Interviewer: The target is dTDP-4-dehydrorhamnose 3,5-epimerase, with this sequence: MIDGVKVKKLVKHCDDRGFFSELVRDDETHLLSRFGQASWSMSYPGVIKAFHYHEKQNDLWFFPSGNAQVVLHDLRQNSSSYRETDVYYMGEENPIMLLIPNRVAHGYRVLGEKPAVIIYFTTESYDKENPDEKRLAWDDENISFDWQTKFK

The starting design is a 90-residue minibinder: QSLEEIAEEFKEYLEDRGIPKKDAEVAGEVLIELLSEGASSKNPWLNPVARFIEEASKKAGFSPEELERYAILFATFIFNKFPYVDEGPV

In silico complex, binder last:
Amino acid sequence: MIDGVKVKKLVKHCDDRGFFSELVRDDETHLLSRFGQASWSMSYPGVIKAFHYHEKQNDLWFFPSGNAQVVLHDLRQNSSSYRETDVYYMGEENPIMLLIPNRVAHGYRVLGEKPAVIIYFTTESYDKENPDEKRLAWDDENISFDWQTKFK
Amino acid sequence: QSLEEIAEEFKEYLEDRGIPKKDAEVAGEVLIELLSEGASSKNPWLNPVARFIEEASKKAGFSPEELERYAILFATFIFNKFPYVDEGPV
């Protein structure tokens, strides 16, 4: 398992009005040490968005709708989990919050036939003049991840 | 693989999911038109759902619910057949 990655399983409090669930609280500093920015996006089924990493920023991910195959790869040479690859299946079928430390490469592929929505909280705000966003190819030879999706 | 063969796969994909054969035929025609356009465009997949809705609307009187469903199935088929990588920020 990649060192410093954290999972919070969400609890839905259900009744005749629907459900309520907390995502993250200000006193859960082990998940979100400071609030920089919250963002959201939608991706169609089969879309791959990978790989990104940050030098400074941590990410806290939540998929309120749809389902995703999330892939993490540890780029930290001083880590005990250096070059490990972990896979998380998350979304409405498995509602979790996922903490991704800086210098852990991350990406996802939308599964099934329903679009996925991601809400993510970051410890830094986006800086247009000097963005903290680095990239590796989705098919990077060192990560060597096989993004398998089949139909028919 | 020819455009006609890809269109036949798409029509079978739709019919397997309960889409009426008549609607699947229209959707297959739209797929051929969009893939033909893509061959001449720098970024053919920029707005695949919007493009499908636009072209399908010209060919048939689909309800808004049908258009949305068919467009999502089109995107699912295309992105799983031809991997699409979104290069925007995460």

Designer: All the structures and outcomes here are computed rather than measured.

Interviewer: Does E87G, in the binder's C-terminal loop, strengthen its hold on the target?

Designer: No, predicted binding gets weaker. E87 makes a backbone hydrogen bond to target R135, and with glycine the binder has no reliable placement. Glycine could still form a backbone bond, so the cost may come from a more flexible loop. The starting sequence remains the working design.

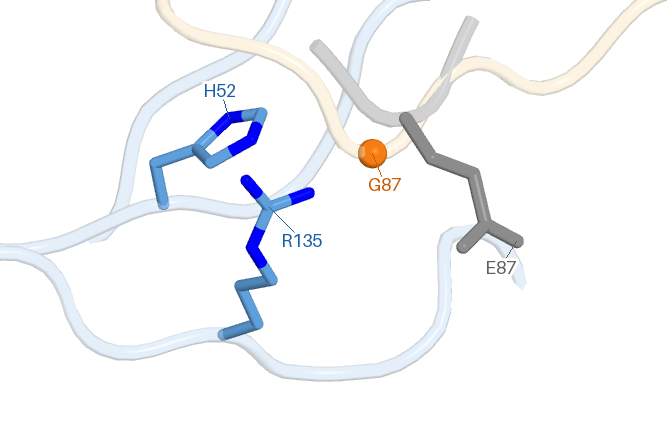
E87G near target H52 and R135, with the old side chain in gray, the new one in orange and target residues in blue. The close-ups each come from a single predicted structure, whose polar contacts are dashed; a bond that most other predictions lack is treated as absent in the text.

Interviewer: Would the V90I mutant be a stronger or a weaker candidate for binding?

Designer: Stronger, the prediction suggests. Valine, the binder's last residue, rests against target K49, H52 and W61, and isoleucine keeps the same partners. Its extra carbon probably fills the space beside the two rings and the lysine's hydrocarbon stem more completely. V90I joins the working design.

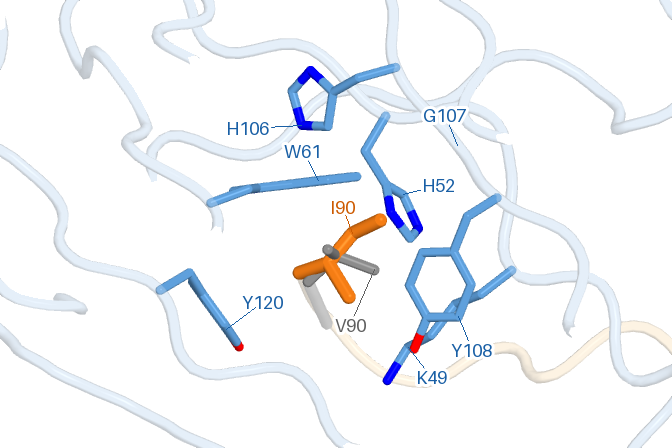
V90I among target K49, H52, W61, H106, Y108 and Y120.

Interviewer: What is the expected outcome of N80Q, in the binder's fourth helix?

Designer: Greatly diminished binding is expected. In the working design N80 only grazes target G46 and R109, yet with glutamine the binding mode becomes uncertain. The same amide on a longer stem may fit poorly in this setting, though such light contacts don't explain so large a loss. N80 is kept.

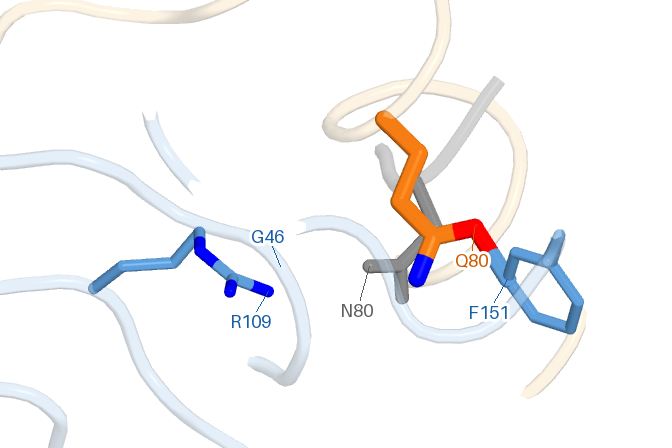
N80Q beside target G46, R109 and F151.

Interviewer: What happens to binding in the V85Y mutant?

Designer: It is predicted to drop sharply. V85, in the binder's terminal loop, lies against target W138, a natural pairing of a small hydrophobic group with a broad ring. The mutant yields no dependable complex. Tyrosine may be too bulky for that space, and valine stays.

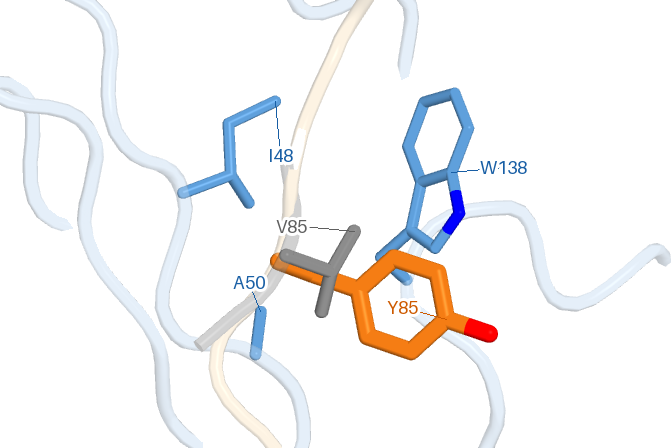
V85Y with target I48, A50 and W138.

Interviewer: Does Y13R, in the first helix, bring stronger binding than the working design has?

Designer: No, modelled binding weakens greatly. Y13 hydrogen-bonds to target E113, while the arginine mutant cannot be placed with confidence. Arginine might seem a good partner for glutamate, but binder R17 already pairs with E113 in the starting design. A second positive charge may add little while sacrificing a useful ring, so the change is dropped.

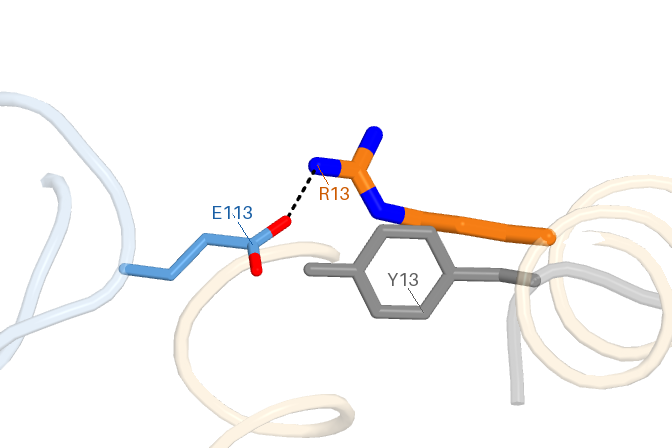
Y13R next to target E113.

Interviewer: Will P83F, Y84L and I90Q together let the binder engage the target more strongly?

Designer: No, far less strongly, by prediction. All three sit in the terminal loop. P83 leans on target W138, Y84 touches target V47 and bonds backbone to backbone with I48, and I90 nestles against target K49, H52 and W61. The mutant's position is unresolved. Losing proline's rigidity or putting a polar amide at the hydrophobic tip could hurt, but no single change can be blamed. None is kept.

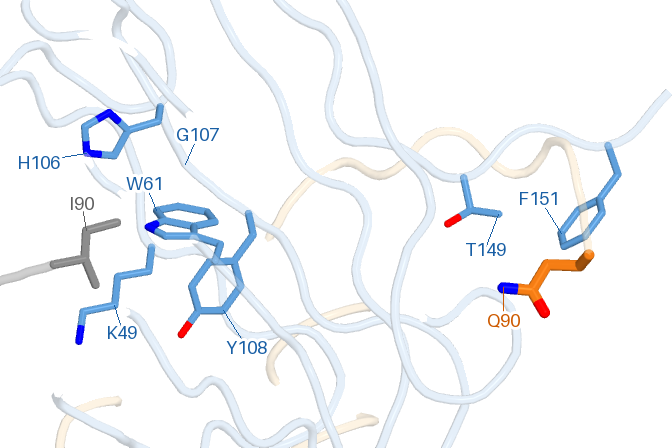
I90Q, overlaid on the earlier design's pose, with target K49, W61, H106 and Y108.

Interviewer: Does D86Y strengthen the binder's grip?

Designer: No, computed binding gets much weaker. D86 ties the loop down through a backbone hydrogen bond with target I48, plus packing and a salt bridge with target K49. No trustworthy arrangement emerges with tyrosine. It cannot make that salt bridge, which suggests that aspartate's charge, and perhaps its small size, matter here. D86 stays.

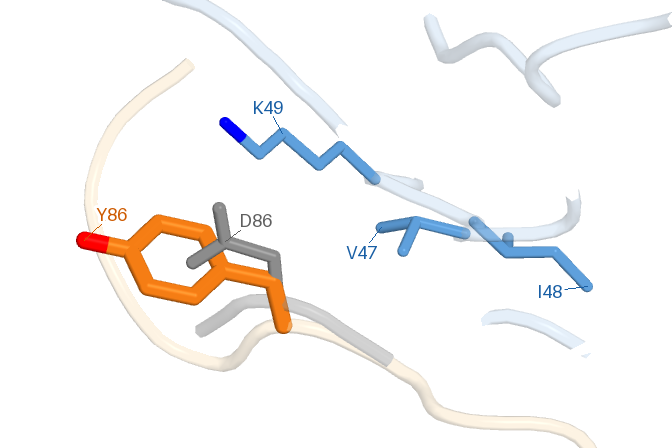
D86Y alongside target V47, I48 and K49.

Interviewer: Would T76A, in the fourth helix, make a stronger or a weaker candidate?

Designer: Much stronger, according to the prediction. Threonine sits against target P45 and E113, and alanine keeps both contacts, while binder F79 loses its contact with target Y44. The contacts alone don't explain the gain. Alanine favors a helix more than beta-branched threonine does, and its small size may let this helix settle closer. T76A is carried forward.

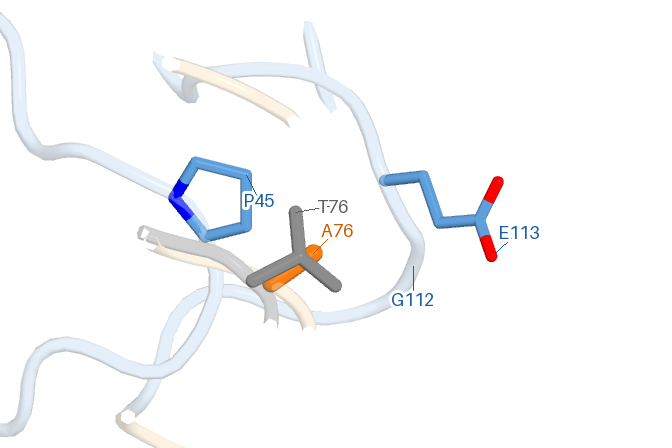
T76A facing target P45, G112 and E113.

Interviewer: What is the expected outcome of combining I72T, L73F and P83V?

Designer: Binding is expected to diminish. In the fourth helix, I72 touches target Y44, P45 and P115, whereas threonine reaches only the prolines. Binder position 73 still meets target E113, and loop position 83 still meets target W138. The lost Y44 contact is a plausible cause, but this mutant doesn't isolate it. All three are set aside.

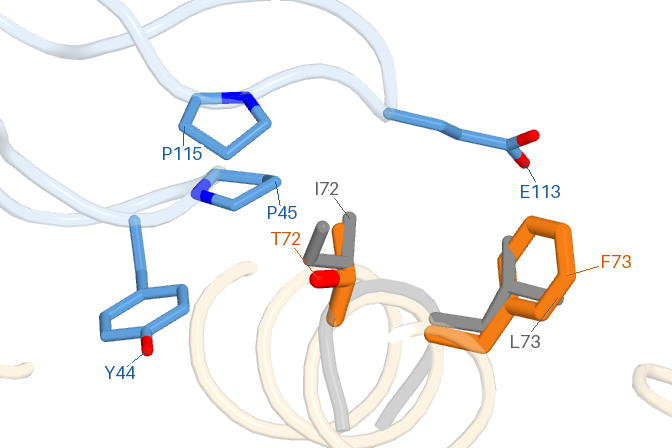
I72T and L73F with target Y44, P45, E113 and P115.

Interviewer: What happens to binding with V49A, in the third helix?

Designer: Predicted binding falls steeply. V49 presses against target Y44, and the alanine mutant has no convincing docked position. A lone methyl group probably cannot cover the tyrosine ring as valine does. The working design keeps V49.

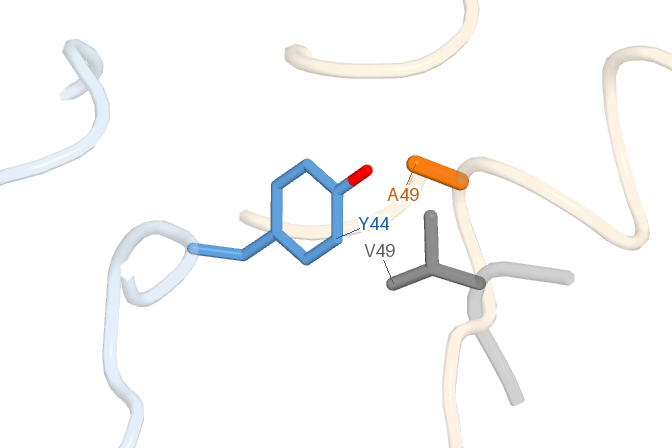
V49A beside target Y44.

Interviewer: Does F79T bring stronger binding than the working design has?

Designer: No, binding weakens greatly in the model. F79, in the fourth helix, lies over target G46 and V47. Threonine keeps G46 and gains a hydrogen bond to the backbone of target P45, but loses V47. Elsewhere, binder A75 leaves target Y44, binder D86 loses its salt bridge with K49, and binder I90 loses a backbone bond to target E133. One new polar bond apparently cannot replace the ring's packing, so F79 stays.

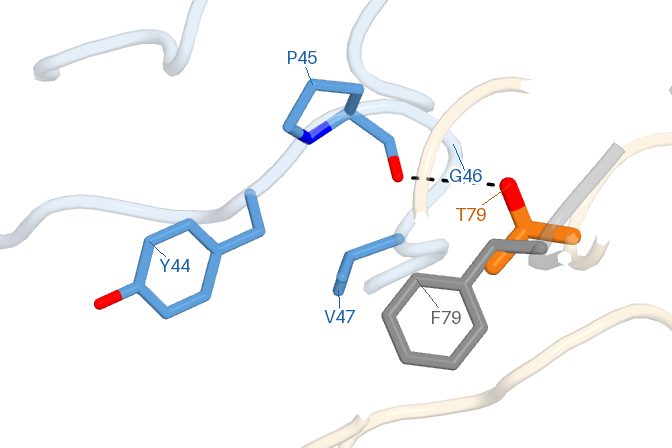
F79T over target Y44, P45, G46 and V47.

Interviewer: Will F79I let the binder engage more strongly?

Designer: No, it is predicted to engage far less strongly. Phenylalanine's fit on target G46 and V47 gives way to an uncertain complex. Isoleucine is hydrophobic too, so shape seems to matter. Glycine leaves the target's backbone exposed, and a flat ring may cover it better than a branched chain. The change is dropped.

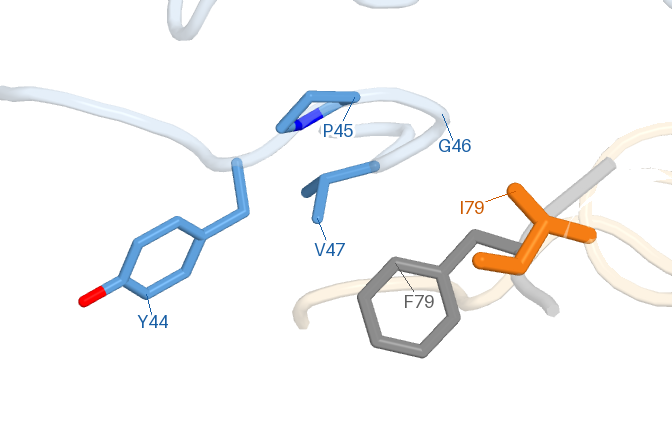
F79I with target Y44, P45, G46 and V47.

Interviewer: Do I6L, V49K and F79Y together strengthen the hold?

Designer: No, predicted binding gets much weaker. I6, in the first helix, has no consistent target contact, while V49 meets target Y44 and F79 covers target G46 and V47. The mutant's contacts can't be read reliably. Adding a charge and a hydroxyl at two nonpolar contacts could be costly, but the effects can't be separated. None is adopted.

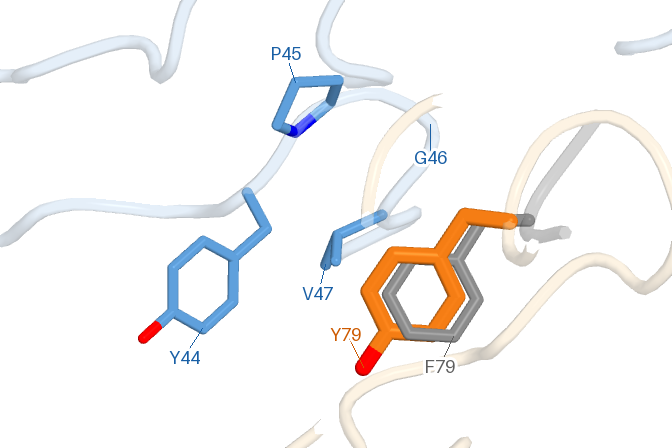
F79Y near target Y44, P45, G46 and V47.

Interviewer: Would V85D be a stronger or a weaker candidate?

Designer: Much weaker, as modelled. Valine rests on target W138, whereas aspartate leaves the binder without a credible placement. Burying a carboxylate against that ring would probably strip away its water with little in return. Taken with V85Y, this suggests a site for something both compact and nonpolar. V85 remains.

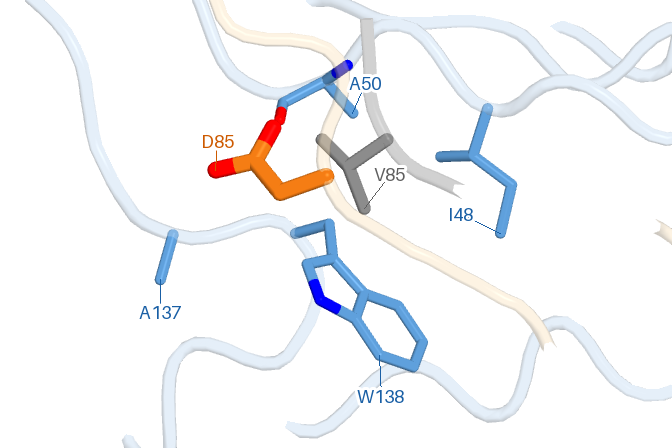
V85D among target I48, A50, A137 and W138.

Interviewer: What is the expected outcome of F79L?

Designer: Sharply diminished binding is expected. Without the ring on target G46 and V47, the complex is again poorly defined. Leucine suits helices and lacks the beta branch of threonine and isoleucine, so the missing aromatic face is the likelier common cause. Phenylalanine is retained.

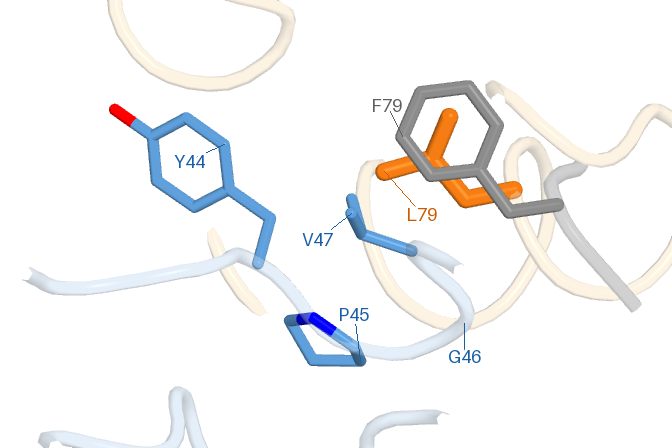
F79L beside target Y44, P45, G46 and V47.

Interviewer: What happens to binding with Y13F, I53K and N80Q together?

Designer: It goes up in the prediction. F13 lies against target E113 where tyrosine made a hydrogen bond. In the third helix, I53 has no steady contact, but the long, polar lysine hydrogen-bonds to target Y44. Binder E68 also gains a hydrogen bond and packing with Y44. N80 bonds to target R109 in the working design, whereas Q80 only brushes R109 and T149, and binder I90 loses its backbone bond to target E133.

The added contacts around Y44 may outweigh those losses, though no change can take sole credit. N80Q alone is harmful in the earlier background, so its cost is either offset or dependent on context. All three enter the working design.

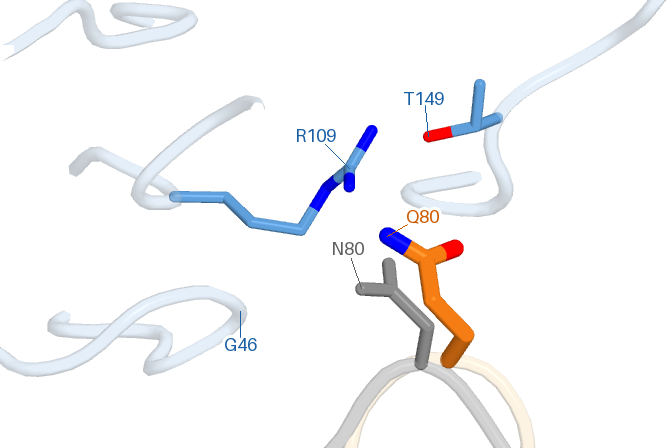
N80Q with target G46, R109 and T149.

Interviewer: Does A75W bring stronger binding than this working design has?

Designer: No, computed binding weakens greatly. A75, in the fourth helix, just skims target Y44 and P45, and with tryptophan no clear binding mode appears. A light contact need not mean spare room, and the large ring probably pushes the helix away. Alanine stays.

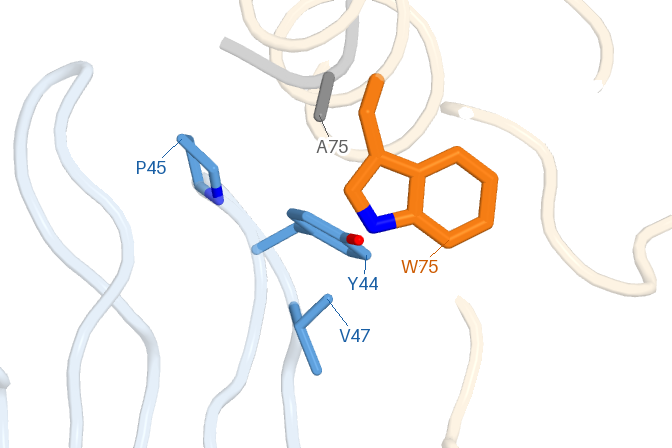
A75W facing target Y44, P45 and V47.

Interviewer: Will I72N let the binder engage more strongly?

Designer: No, less strongly, by prediction. Asparagine keeps isoleucine's contacts with target P45 and P115 but loses Y44. Binder L73 and A75 gain contacts with target E113 and P45 respectively, while binder F13 and E68 lose their packing against target E113 and Y44. As the mutant containing I72T also hints, a polar group seems less suited to these three rings. I72 is kept.

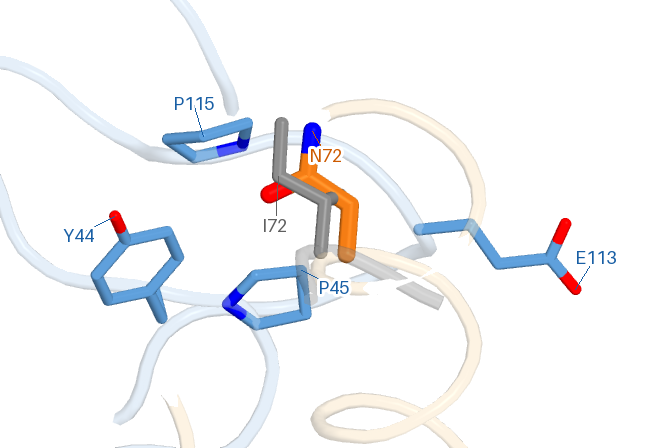
I72N among target Y44, P45, E113 and P115.

Interviewer: Which design comes out best overall?

Designer: The one carrying Y13F, I53K, T76A, N80Q and V90I. It is predicted to bind far better than the starting design, with a confidently modelled interface: QSLEEIAEEFKEFLEDRGIPKKDAEVAGEVLIELLSEGASSKNPWLNPVARFKEEASKKAGFSPEELERYAILFAAFIFQKFPYVDEGPI

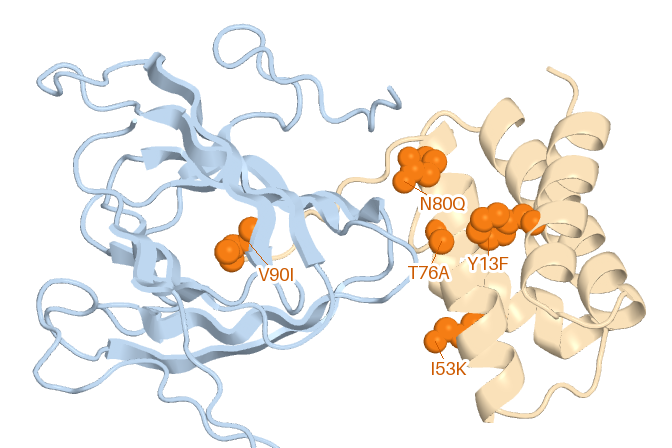
The whole final complex, with the target in pale blue, the binder in pale orange and side chains that differ from the start as orange spheres.

Interviewer: What does this target want from a binder?

Designer: The predictions favor closely fitting helices around target Y44 to V47, with valine at binder position 49, hydrophobic isoleucine at 72, small alanines at 75 and 76, and phenylalanine's flat ring at 79. Nearby, binder K53 and E68 hydrogen-bond to target Y44, and binder F13 and R17 meet target E113, although their separate contributions are unknown.

In the terminal loop, they favor keeping P83 and a compact, nonpolar V85 against target W138, the backbone bonds from Y84 and D86 to target I48, and acidic residues at 86 and 87 for target K49 and R135. At position 90, they prefer isoleucine to valine against target K49, H52 and W61.

They argue against bulk at binder positions 75 and 85, polar replacements at 72 and 85, arginine at 13, glycine at 87, shrinking V49, and giving up the aspartate at 86 or the ring at 79.